# A nanobody against the nascent polypeptide-associated complex protein

The starting design is a 120-residue nanobody that sits across a helix and a neighbouring β-sheet of its target, the nascent polypeptide-associated complex protein of Thermoplasma volcanium.

Target sequence: MIPGRMNSREMRRLMAQMGIKSTEMDDVKKVIFVGKEKDYVIENAQVTMIEAQGVKTFQVVGDFRETPKKQEGKKEETFPEDDIKLVMDQTGVAREKAIEALKAASGEPAQAILNLTQK

Starting design: EVQLLESGGGEVQPGGSLRLSCAASGFTYSILGMSWYRQAPGKQREWVSVIDFLGSTKYAESVKGRFTISRDNAKNTLYLQMSSLRAEDTAVYYCARFELLPGGEYYESWGQGTLVTVKP

All structures and binding effects here are computed, not measured. Numbering runs sequentially along each chain rather than following an antibody scheme.

Binder W47, V50 and F98 lie against L14 of the target helix. Binder F53 and L100 cover the sheet around target I50, while binder S30 hydrogen-bonds to target Q59. Below, residues belong to the binder unless marked as the target's.

## The face over the target helix

Q: F98, in CDR3, rests on target L14. Is the F98L mutant a stronger binder?

A: No, it is predicted to be slightly weaker, so the starting design stays. Leucine reaches target L14 and M18, but L100 loses its backbone hydrogen bond to target Q59. The smaller side chain may fill this space less well in these surroundings.

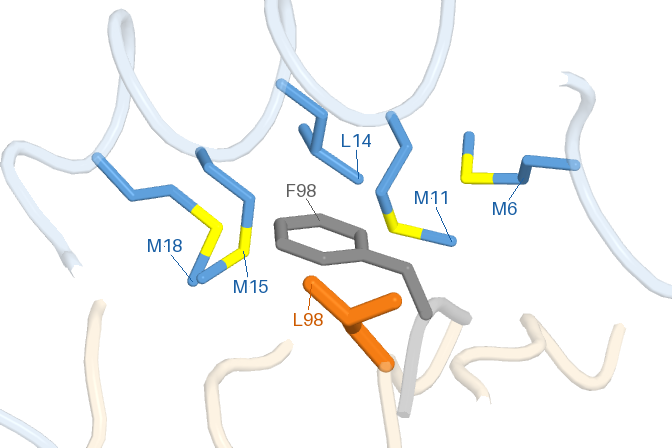
F98L with target M11, L14, M15 and M18, showing the old side chain in gray, the new one in orange and target residues in blue. Only one of the repeated predictions is pictured each time, with dashes for its possible hydrogen bonds; a bond that most other predictions lack is treated as absent in the text.

Q: G33, in CDR1, has no lasting target contact, and F98 touches target L14. What is the verdict on G33L/F98L: tighter, looser or the same?

A: Far tighter, by prediction, and this becomes the best design so far. L33 meets target M11, L14, M15, M18 and I20, while L98 lies against target M11 and M15. Since F98L alone does not help, the gain points to L33 filling a hydrophobic gap, though it may need the smaller residue at 98.

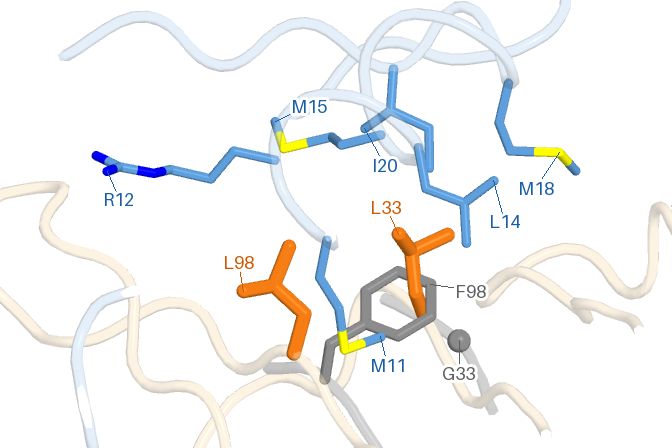
G33L/F98L with target M11, L14, M15, M18 and I20.

## The CDR3 base and CDR2

Q: S109, in CDR3, makes no consistent contact. Does S109D give the target a stronger partner than the best design so far?

A: Yes, a slightly stronger one in the model, and it is carried forward. Aspartate makes no consistent contact either. Y29 gains target V61 and L101 loses a backbone hydrogen bond to target Q59, which leaves the improvement unexplained.

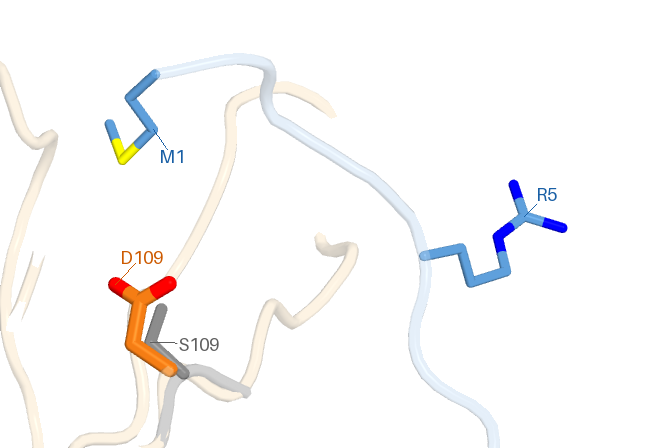
S109D with target M1 and R5.

Q: Next door, E108 touches target S8 and M11, hydrogen-bonding to the latter's backbone. If we swap in E108D, does the binder hold on any differently?

A: Not really; the predicted hold is the same, and E108 stays. The shorter acid hydrogen-bonds with target M6 and S8, but L33 loses target M18 and L100 its bond to target Q59. Gains and losses may cancel.

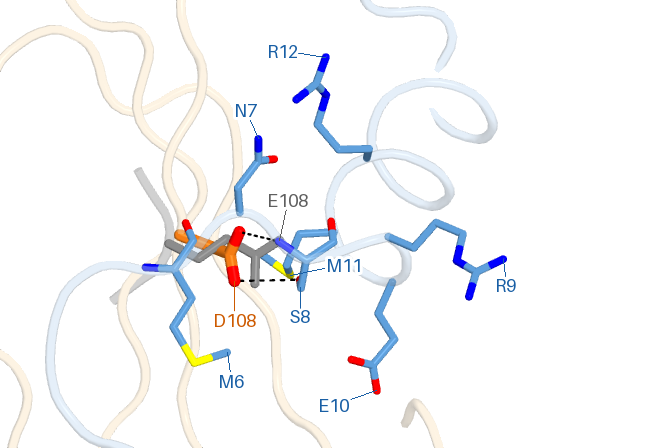
E108D with target M6, S8 and M11.

Q: S56, in CDR2, only grazes target M18 and Q53. Would S56A be a stronger or a weaker candidate?

A: Neither; it is computed to be equivalent and is not kept. Alanine stays just as peripheral, suggesting that the hydroxyl matters little.

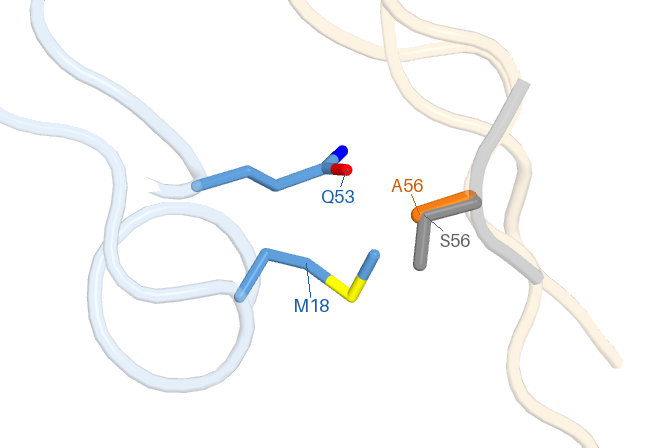
S56A with target M18 and Q53.

Q: D52, in CDR2, lies against target M18 and I20. Y106, in CDR3, touches target R12 and M15 and hydrogen-bonds to target S22. Is binding up, down or flat after D52F/Y106E?

A: Far down, the prediction says, and the pair is dropped. F52 keeps the same partners and E106 forms a salt bridge with target R12, but no longer covers target M15. L33 also loses target L14 and M18. Poorer helix packing may outweigh the new charge pair, and either substitution could be responsible.

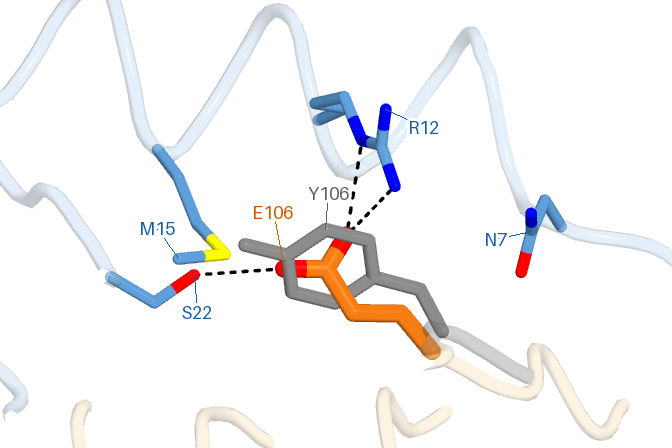
Y106E with target N7, R12, M15 and S22.

## CDR1 and its neighbouring loops

Q: S35, in CDR1, touches target M11, and the backbone of G104, in CDR3, hydrogen-bonds to target E24. Is S35M/G104Y a stronger binder?

A: No, it is modelled as weaker and set aside. M35 adds target L14, and Y104 spreads over target S22, T23, E24 and T48. However, Y29, S30 and L32 each lose a contact, so the added bulk may displace CDR1.

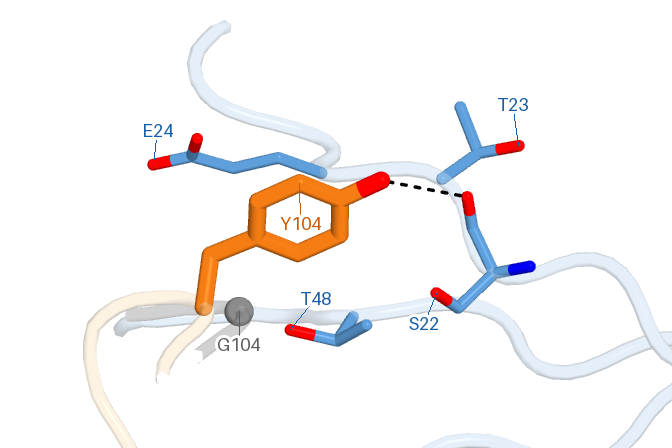
G104Y with target S22, T23, E24 and T48.

Q: L32, in CDR1, bridges target M15 and I50, while Y106 meets target R12, M15 and S22. Is L32V/Y106F tighter, looser or the same?

A: Far looser, by prediction, and it is not kept. The mutant cannot be placed reliably on the target, so its contacts are unknown. Valine's shorter reach or the missing tyrosine hydroxyl could each matter.

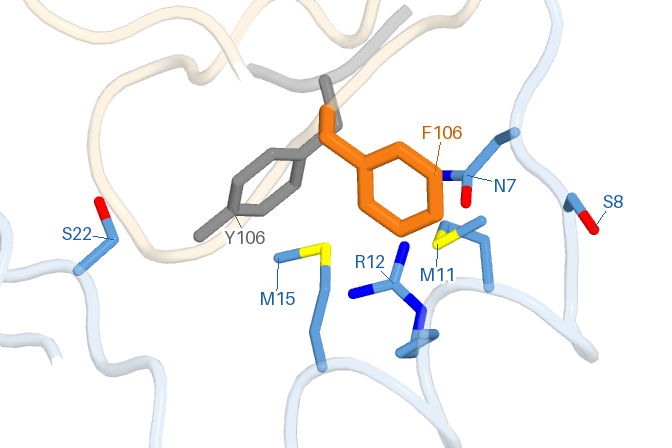
Y106F with target M11, R12, M15 and S22.

Q: S35 touches target M11, and L54, in CDR2, rests on target A52 and Q53. Does S35W/L54T give the target a stronger partner?

A: No, a far weaker one in the model, so both are left behind. W35 meets target L14 instead, and T54 keeps its partners while adding target V55. The same CDR1 contacts vanish as with S35M/G104Y, hinting at crowding around position 35, although neither mutant isolates it.

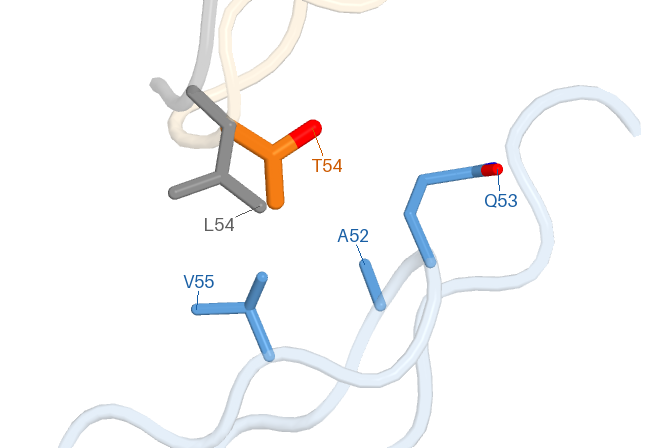
L54T with target A52, Q53 and V55.

Q: S30, in CDR1, hydrogen-bonds to target Q59 through both backbone and side chain. Does S30T change the binder's hold?

A: Not really; predicted binding is as before, and serine stays. Threonine keeps both bonds, presumably because it offers a similar hydroxyl.

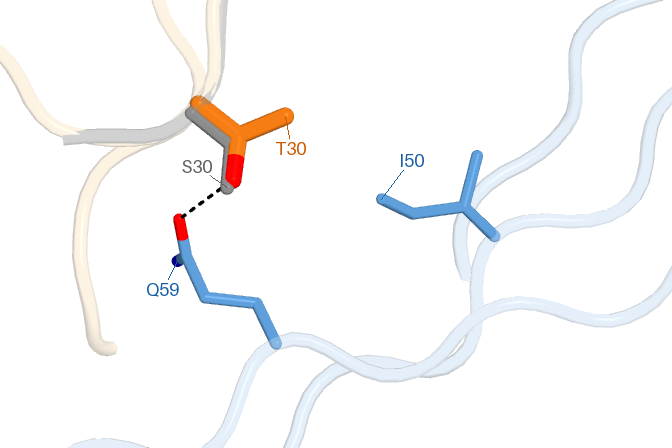
S30T with target I50 and Q59.

Q: Y29, also in CDR1, leans on target V61. Would Y29L be a stronger or a weaker candidate?

A: Far weaker, the computation suggests, so tyrosine stays. No dependable binding arrangement emerges. The aromatic ring may support the loop's shape as well as touching the sheet.

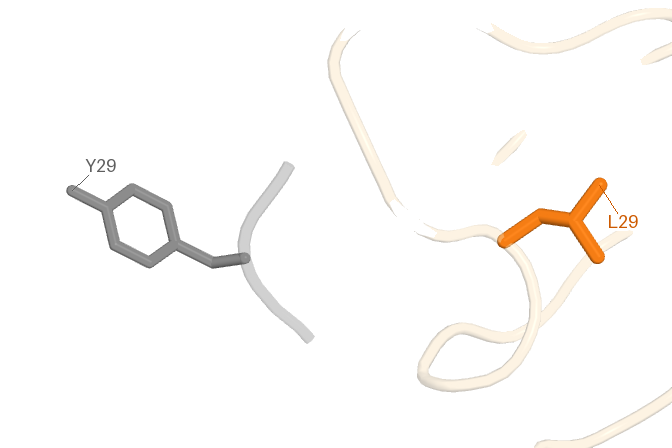
Y29L, with the old binder laid onto the new pose and no target residue close enough to draw.

## Helix and sheet contacts

Q: L98 sits against target M11 and M15. Is binding up, down or flat after L98V?

A: Slightly up, by prediction, making this the best design so far. Valine touches only target M11, and L33 loses target M11 and M18, while framework R45 and Y94 gain target I2. A compact residue may let the binder settle differently, but the contacts give no clear explanation.

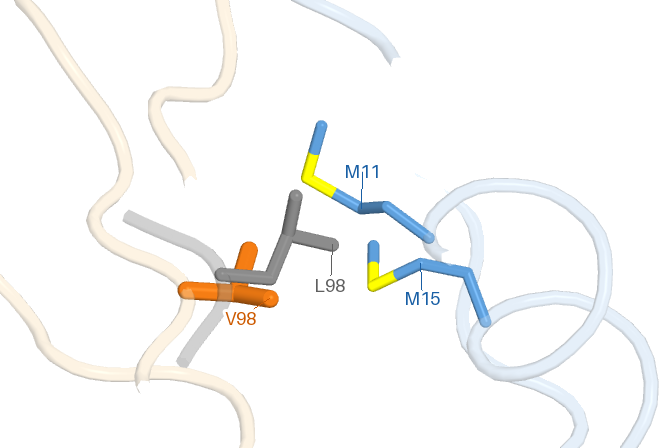
L98V with target M11 and M15.

Q: S30 still holds target Q59 through backbone and side chain. Is S30K a stronger binder?

A: No, it is predicted to be weaker and is dropped. Lysine keeps only the backbone bond, and Y29 loses target V61. Given that threonine is tolerated, a small hydroxyl-bearing side chain seems best suited to the glutamine's amide.

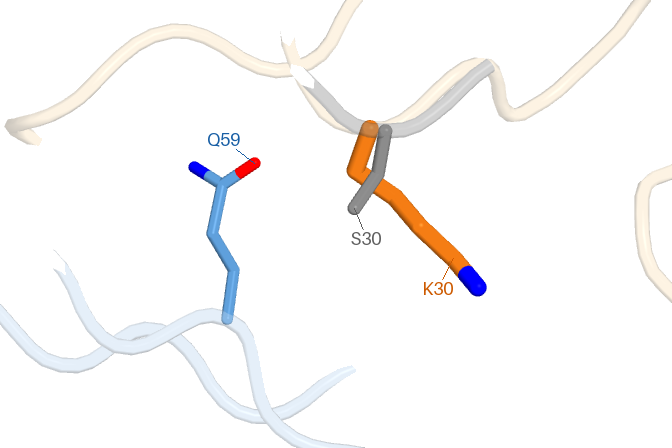
S30K with target Q59.

Q: L54 covers target A52, Q53 and V55. Y106 now lies on target M11 and M15 and hydrogen-bonds with target N7 and S22. What is the verdict on L54F/Y106D: tighter, looser or the same?

A: Far looser in the model, and neither is kept. F54 touches target A52, V55 and T57, but its neighbour F53 loses target I50 and A52. D106 retains only target M15. Crowding in CDR2, a charge beside the methionines, or both may be at fault.

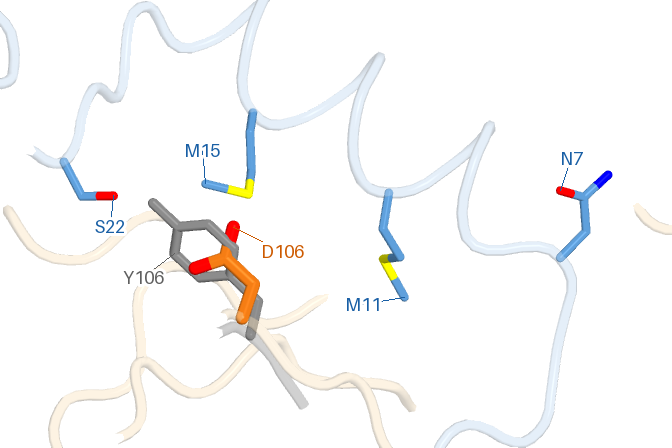
Y106D with target N7, M11, M15 and S22.

## The CDR3 tip and the CDR2 flank

Q: E105, in CDR3, touches target M6 and hydrogen-bonds to target N7. Does E105R give the target a stronger partner?

A: No, an equivalent one by prediction, so glutamate stays. Arginine only brushes those residues, while L33 gains target M18 and I20. The charge here seems to matter little.

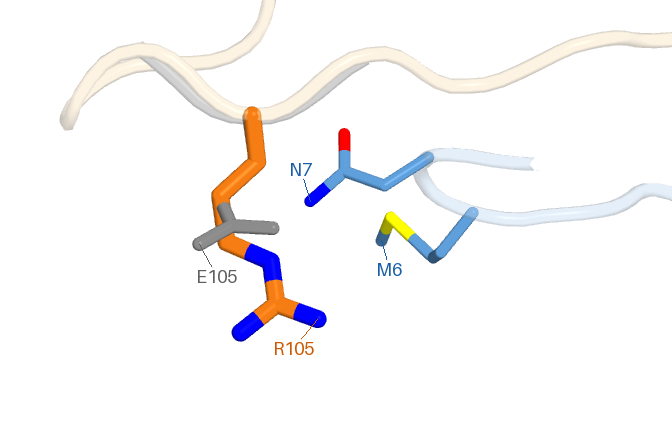
E105R with target M6 and N7.

Q: G103, in CDR3, hardly reaches target E24 and Q46. If we swap in G103H, does the binder hold on any differently?

A: Not really; the computed hold is unchanged, and glycine stays. H103 rests on target Q46 and forms a backbone hydrogen bond to it, but L32 loses target I50 and P102 loses target V61. It looks like an even trade.

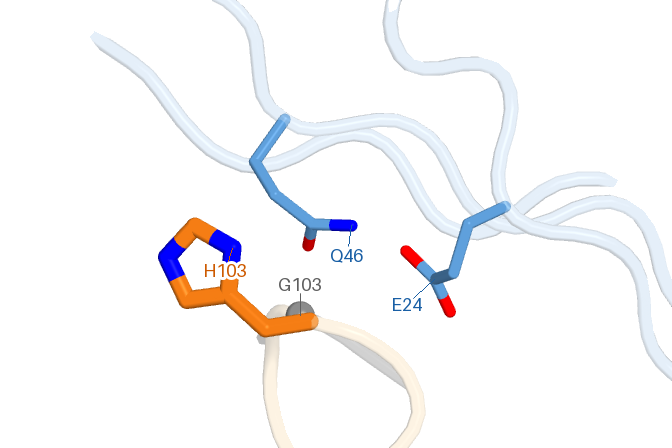
G103H with target E24 and Q46.

Q: T57, in the binder's CDR2, just skims target M18. Would T57W be a stronger or a weaker candidate?

A: Neither; it is modelled as equivalent and is not adopted. Even tryptophan scarcely meets target M18, so this side chain probably points away from the interface.

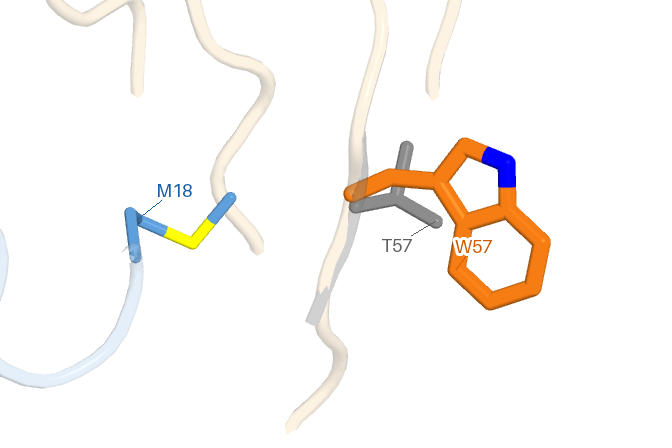
T57W with target M18.

## The whole interface

The best design overall carries G33L/F98V/S109D. It is predicted to bind far better than the start, with moderate confidence in the modelled interface.

Final design: EVQLLESGGGEVQPGGSLRLSCAASGFTYSILLMSWYRQAPGKQREWVSVIDFLGSTKYAESVKGRFTISRDNAKNTLYLQMSSLRAEDTAVYYCARVELLPGGEYYEDWGQGTLVTVKP

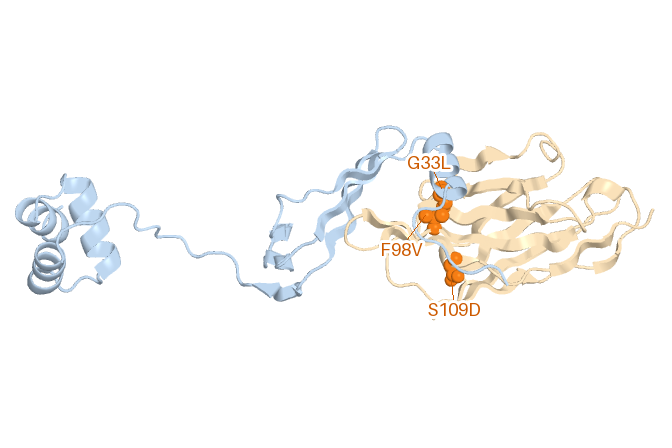
The final complex, with the target in pale blue, the binder in pale orange and the side chains that differ from the start as orange spheres.

The predictions favor hydrophobic cover for M11, L14, M15 and M18 on the target helix. The clearest gain comes from leucine at binder position 33 alongside an aliphatic residue at 98, where valine slightly outdoes leucine. W47 and V50 complete this patch, while L32, F53, L54 and L100 extend nonpolar contact onto the target sheet.

Around that core, they favor tyrosine over leucine at 29, and serine or threonine at 30 to pair with target Q59. Y106, which combines methionine packing with a hydrogen bond to target S22, looks worth keeping: every mutant replacing it fares far worse, though each has a second substitution. Aspartate at 109 adds a small, unexplained benefit, and the substitutions tried at 56, 57, 103, 105 and 108 make little difference.

The predictions argue against lysine at 30 and, less certainly, against bulk at 35 or an acid at 106. New contacts, even a salt bridge, are not expected to help when the binder loses its helix packing or the seating of CDR1 in return.